# Fitting two helices to a greasy surface

How do you grip a protein surface that offers few charges or hydrogen bonds? The site on our target, a DUF5658 domain-containing protein from the Patescibacteria group, is mostly helical and rich in aromatic and aliphatic side chains, with basic residues toward its edges. A binder has to cover that nonpolar surface while matching its contours.

The target sequence: MQVKKIARLGLLLSLKESYLFVRNSLGLAWHPFKTLAVLSREKDRSQQLLILGWPAYVLFLATLFTWAGRRLLATTPAWGMGAKLMFSLGILGFMAVGSYISYWWMRLWRSR

The starting design, an 81-residue minibinder with two helices: SEEQIDKLPILALIKAIKYFILSAKLLEAIEKFEEIKEKGGGGSKKEEEEAEEEIEKLFIELIEHHIETAINLFILPWQIP

Predicted starting complex, target first:
Amino acid sequence: MQVKKIARLGLLLSLKESYLFVRNSLGLAWHPFKTLAVLSREKDRSQQLLILGWPAYVLFLATLFTWAGRRLLATTPAWGMGAKLMFSLGILGFMAVGSYISYWWMRLWRSR
Amino acid sequence: SEEQIDKLPILALIKAIKYFILSAKLLEAIEKFEEIKEKGGGGSKKEEEEAEEEIEKLFIELIEHHIETAINLFILPWQIP
């Protein structure tokens, strides 16, 4: 059995969770209250956690892109204006996404 | 100095991890509240109120962490020459 079947089941589960994450992320962008409400009603805790992690993902990506851009474009070890602007833009994204999710989650909680 | 500049990405990653942990704690608190409410009948009202208070506390902590992180990481790179 067991290794081959376990690996196949793990792959299928990962694909299902990835599809649901993409669908729910798009739903969060277009229908935030409905998406969060459906996830809460169905008690899909894994998708709730993954969706609520978007501000953390944005912050992580902003960090990664700033370091990648700096490594590829900078000629000195110091942070130049481009790196500061890129990181600041990423932090604005973190602020926007975090506020968006906090607002709609709070509204969902208050409506109960 | 440049050592402080190099530590900013590490600080950002630590703050992202804390944000994720706070989100997980909030979901856990909501799960407990829903369990109490589903078992609800008679004298569980005090437990329900305590669970609801914990959820609101965690919402406040998450929002405070989010705001503090955004302000600190937005301002700090510009304070370094």

Every structure and every gain, loss or tie here is a computational estimate, not a measurement. Each round makes swaps in the binder's current lead, and they carry forward only if the variant takes over as lead.

## Round 1: F33L + A70E

F33, in the first helix, rests on target W109, and A70, in the second, lies against target F94 and M95. Predicted outcome: a loss of affinity.

L33 has no lasting contact. E70 keeps alanine's neighbours, but binder H66 loses its hydrogen bond to the target's M95 backbone. Either the missing ring or a charge in nonpolar surroundings could be responsible.

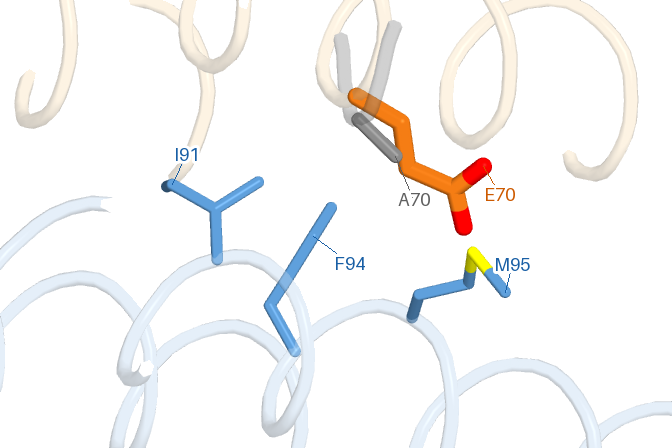
A70E beside target I91, F94 and M95, with the old side chain gray, the new one orange and target residues blue. Each close-up shows one of several predicted models, with close polar atoms joined by dashes; the text goes by what most predictions agree on, which may be fewer bonds.

## Round 2: I30M

I30, in the first helix, leans on target W105. The swap is predicted to enhance binding, and it becomes the lead.

M30 reaches both W105 and W109, probably because its longer, flexible chain can settle along both rings. Binder E31 also gains a salt bridge to target R45, although binder L27 loses target L52 and W105.

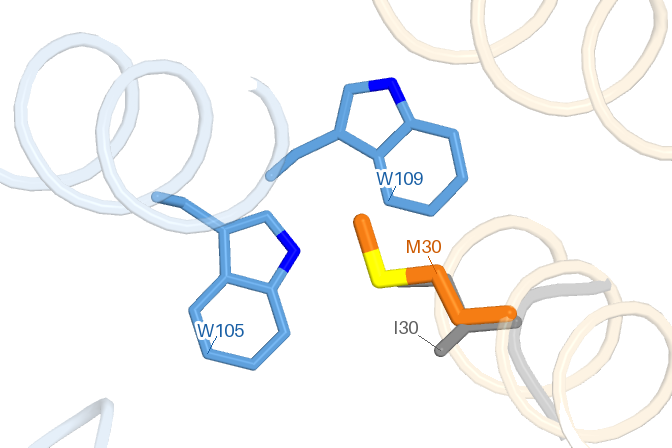
I30M with target W105 and W109.

## Round 3: D6L + F20I

In the first helix, D6 makes no consistent contact, while F20 covers target L49 and G53. On this prediction, the pair would leave binding about the same.

L6 also finds no partner, and I20 shifts to target A56. One hydrophobic contact may be substituting for another.

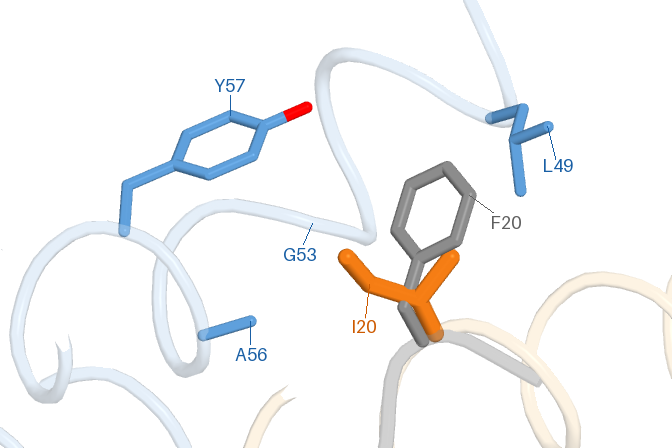
F20I with target L49, G53, A56 and Y57.

## Round 4: D6N + K15E

D6 sits clear of the target, and K15 only grazes target L59. The variant is modelled as roughly as good a binder as the current lead.

N6 brushes target W79, and E15 grazes L59 as before. Both seem too peripheral here for their charges to matter much.

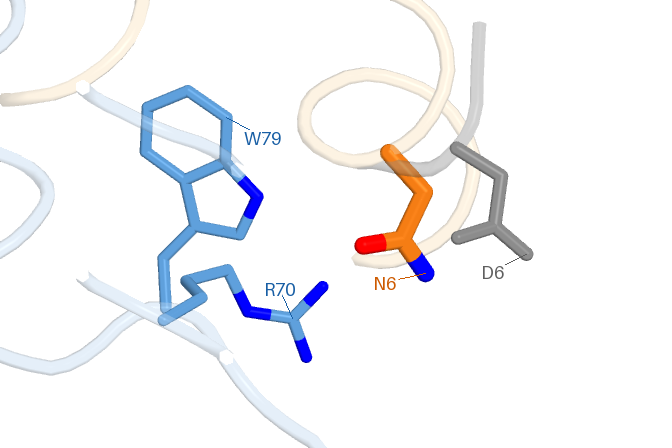
D6N with target R70 and W79.

## Round 5: L27F + F74L

L27 meets target Q48 and L49, while F74, late in the second helix, touches target S88, I91 and L92. The predicted result is a large loss of affinity.

F27 adds target L52 and W105, and L74 lets go of L92. Salt bridges from binder E34 to target R45 and binder E56 to target R110 disappear. The new ring may displace its helix, but the swaps are not separated here.

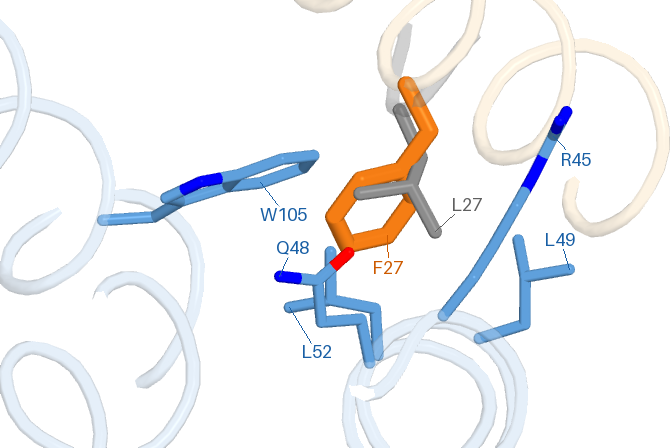
L27F with target R45, Q48, L49, L52 and W105.

## Round 6: I55V + A70E

In the second helix, I55 touches target W109, and A70 faces target F94 and M95. Binding is predicted to be diminished.

Both new residues keep those partners, so the contacts don't explain it. A70E has now appeared in two losing pairs, hinting that a partly buried carboxylate is costly.

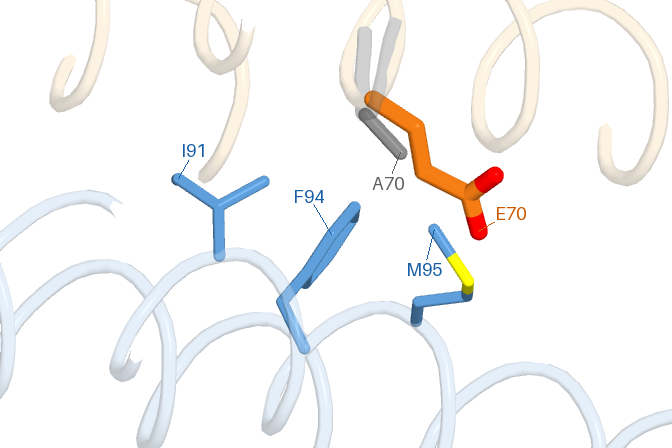
A70E with target I91, F94 and M95.

## Round 7: L13I + F74L

L13 lies on target F60, and F74 on target S88, I91 and L92. Together, the swaps would make predicted binding stronger, and both enter the lead.

I13 only skims target F60 and T63, while L74 keeps all of phenylalanine's partners. The backbone hydrogen bond from binder P77 to target K84, lost in round 2, returns. Neither swap can claim the gain alone, but L27F now looks the likelier culprit in round 5.

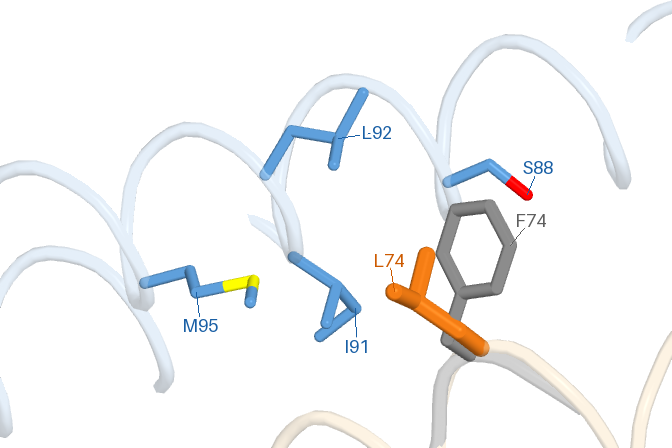
F74L with target S88, I91, L92 and M95.

## Round 8: I5T + K15V

Near the binder's N-terminus, I5 rests on target W79, and K15 skims target L59. The variant is computed to be a worse binder than the current lead.

T5 keeps W79 and V15 settles onto L59, but binder P9 loses target W67 and binder F20 loses target Y57. Smaller, more polar threonine may anchor the helix less well, though K15V could contribute.

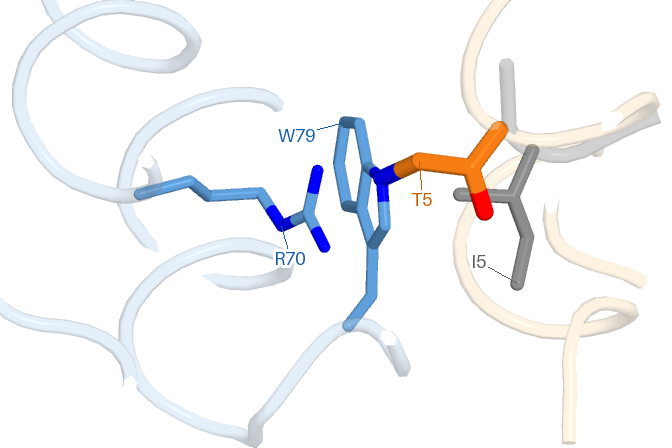
I5T with target R70 and W79.

## Round 9: E34Q

E34, in the first helix, forms a salt bridge with target R45. Predicted outcome: essentially no change in affinity.

Q34 hydrogen-bonds to the same arginine. A neutral polar partner apparently suffices, perhaps because binder E31 supplies a charge nearby.

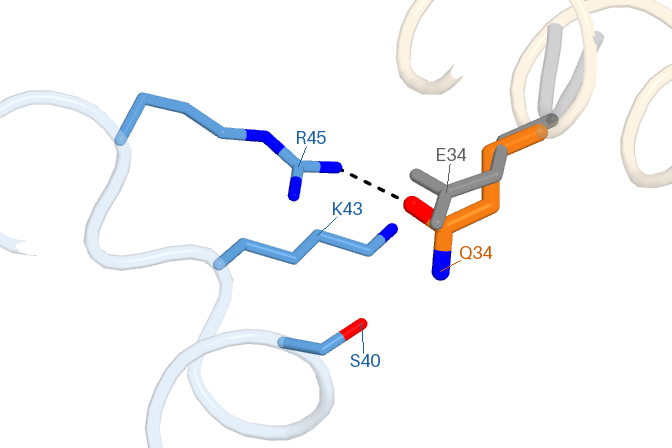
E34Q with target S40, K43 and R45.

## Round 10: A70E + L73V

A70 sits against target F94 and M95, and L73 reaches target L59, F87 and I91. Modelled binding is sharply diminished.

E70 retains only M95, and V73 only F87. Valine is probably too short to span the target's helices, which would compound any cost of the glutamate.

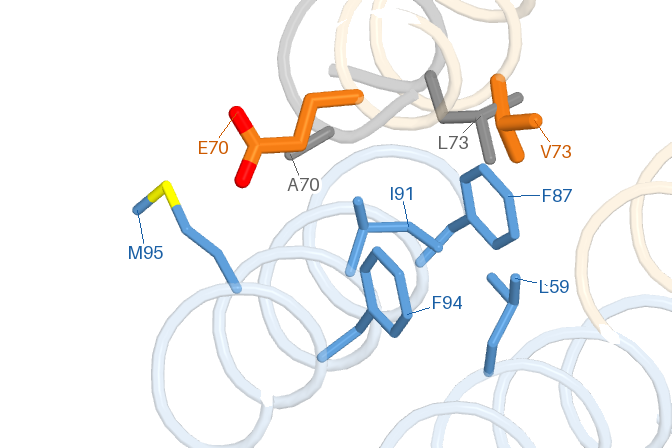
L73V and A70E with target L59, F87, I91, F94 and M95.

## Round 11: A24M + H66T

A24 brushes target L49, while H66, in the second helix, lies across target F94, M95 and G98. On this prediction, the swaps would weaken binding.

M24 makes firmer contact with L49, but T66 keeps only F94. Losing histidine's flat ring may outweigh whatever methionine adds.

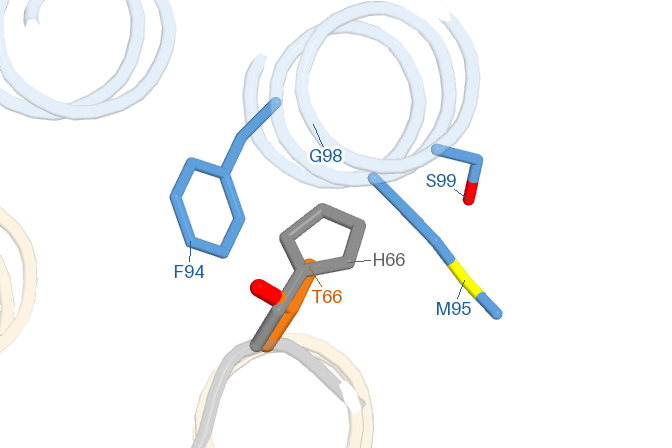
H66T with target F94, M95, G98 and S99.

## Round 12: I55W

I55 contacts target W109. The tryptophan variant is expected to bind about as well as the current lead.

W55 spreads over target W105, M106 and W109, while binder F59 loses both tryptophans. The new ring seems largely to take over its neighbour's job.

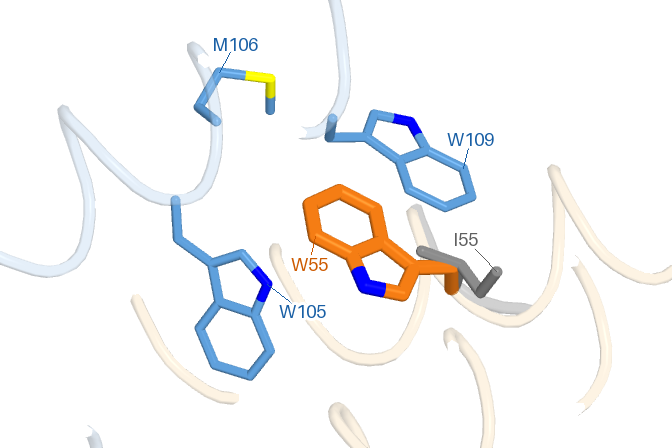
I55W with target W105, M106 and W109.

## Round 13: Y19W + F59L

Y19 rests on target P55, and F59 on target W105, M106 and W109. The prediction is little change in affinity.

W19 keeps P55 and hydrogen-bonds to the target's L52 backbone, while L59 on the binder holds only W109. A gain and a loss may be cancelling.

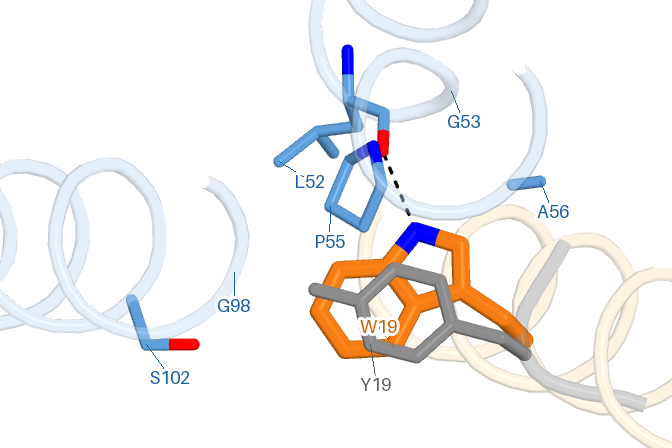
Y19W with target L52, G53, P55, A56, G98 and S102.

## Round 14: I13L + A16W

I13 skims target F60 and T63, and A16 nestles against target A56 and L59. Binding is predicted to be greatly diminished.

L13 has no persistent contact, and W16 keeps only A56. Leucine served at position 13 in earlier leads, so suspicion falls on tryptophan crowding a space that suits alanine.

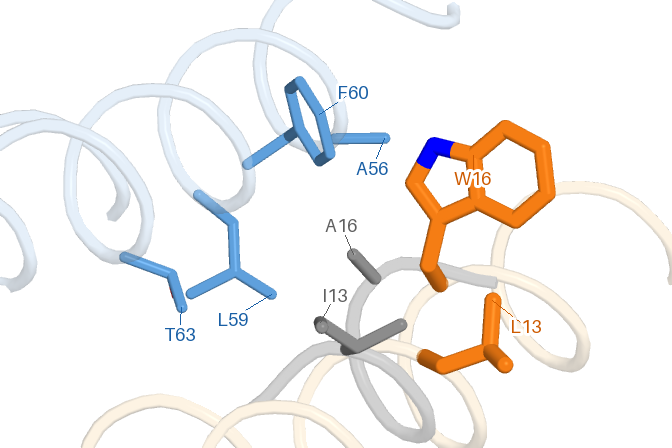
A16W and I13L with target A56, L59, F60 and T63.

## Round 15: I67F + P77A

I67, in the second helix, has no regular target partner. P77, near that helix's end, touches target W79 and F87 and makes a backbone hydrogen bond to target K84. These swaps would strengthen predicted binding, and both join the lead.

F67 reaches target M95. A77 keeps F87 and makes a backbone hydrogen bond to W79, possibly using the amide hydrogen that proline lacks. Either change could account for the gain.

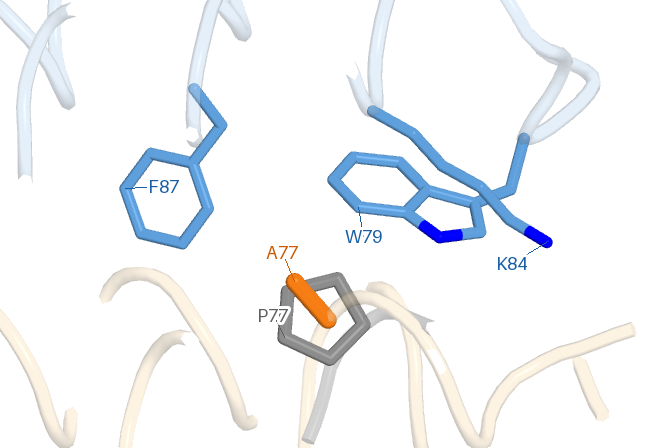
P77A with target W79, K84 and F87.

## Round 16: P9F

P9, early in the first helix, touches target W67. The variant is modelled as a binder on a par with the current lead.

F9 reaches target T63, T66, W67, W79 and F87, while binder L8 loses W67. That trade may offset some benefit, but the contacts don't fully explain the tie.

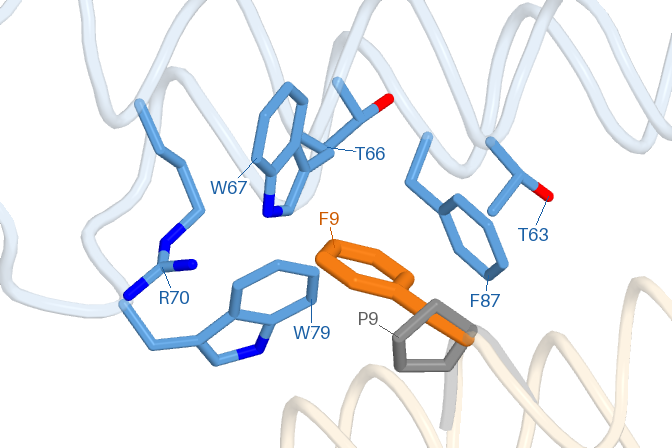
P9F with target T63, T66, W67, R70, W79 and F87.

## Round 17: A16Y

A16 sits against target A56 and L59. Predicted outcome: lower affinity.

Y16 keeps only A56, and binder A12, I13 and Y19 lose target T63, F60 and F94, respectively. This lone swap supports the idea that bulk here props the helix away from the target.

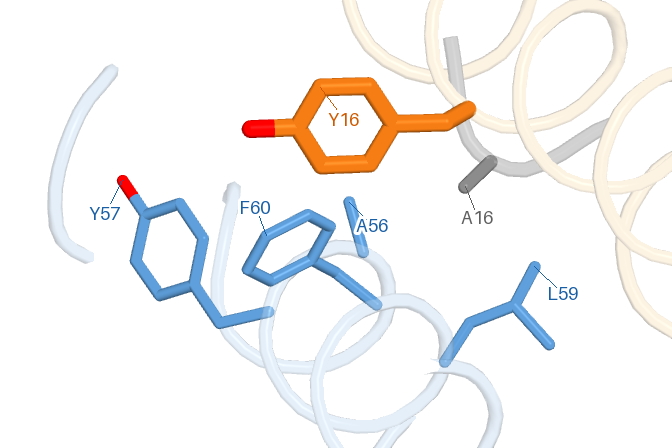
A16Y with target A56, Y57, L59 and F60.

## Round 18: I55V

I55 lies against target W109. Computed binding is essentially unaffected by the swap.

V55 keeps that contact, so the position appears tolerant of both smaller and larger hydrophobic residues. Although the lead has since changed, this points to A70E as the problem in round 6.

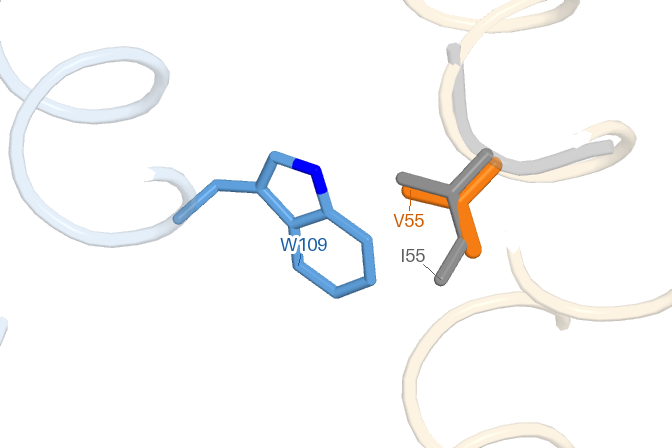
I55V with target W109.

## Round 19: I5T + A16R

I5 now touches target W67 and W79, and A16 faces target A56 and L59. On this prediction, binding would be far weaker.

T5 loses W79. R16 reaches A56, L59 and F60, but binder A12, I13 and Y19 lose the same partners as with tyrosine. Crowding and a charge among nonpolar residues are plausible causes, and I5T may add to the damage.

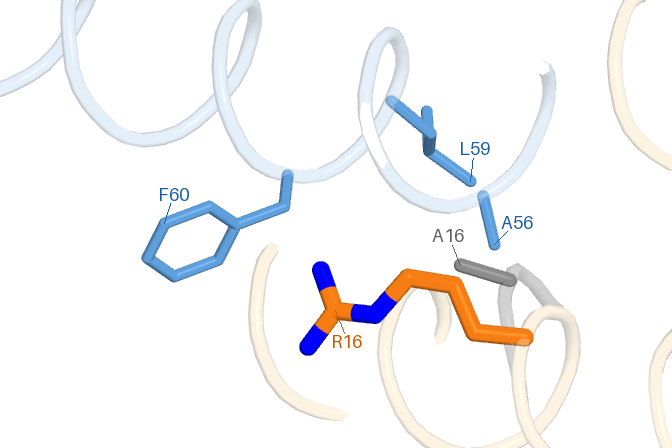
A16R with target A56, L59 and F60.

## What this target wants

The best design is the lead from round 15, carrying L13I + I30M + I67F + F74L + P77A. It is predicted to bind far better than the start, with a confidently modelled interface.

The final sequence: SEEQIDKLPILAIIKAIKYFILSAKLLEAMEKFEEIKEKGGGGSKKEEEEAEEEIEKLFIELIEHHFETAINLLILAWQIP

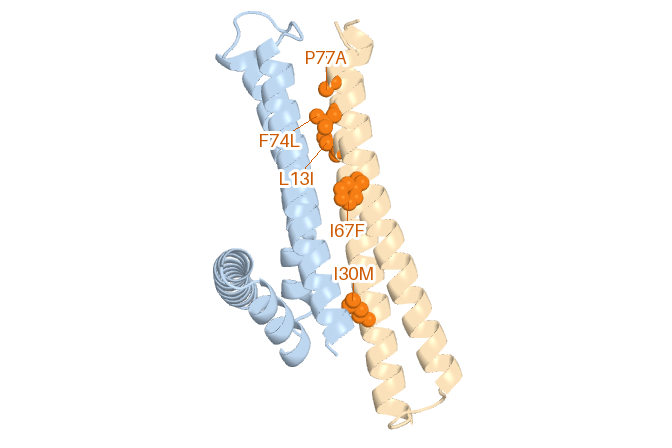
The final complex, with the target pale blue, the binder pale orange and side chains that differ from the start shown as orange spheres.

The predictions favor hydrophobic side chains sized to their spaces. On the binder's first helix, that means isoleucine at 5 against target W67 and W79, alanine at 16 against target A56 and L59, and methionine at 30 across target W105 and W109. M30 is the only gain traced to a single swap.

On the second helix, they favor H66 and a small, uncharged A70 against target F94 and M95, with L73 reaching target L59 and I91. F67 with A77, and L74 with I13, are supported as pairs. Binder W78 covers target M81, K84 and L85, though it was never varied. At the rim, acidic binder residues meet target K43, R45 and R112, with glutamine tolerated at 34.

The predictions argue against bulk at binder position 16 and glutamate at 70. On evidence from paired swaps only, they also disfavor phenylalanine at 27, threonine at 5 or 66, and valine at 73. Extra size at 9 or 55 brings no predicted benefit: a side chain that touches more of this target may simply displace its neighbours.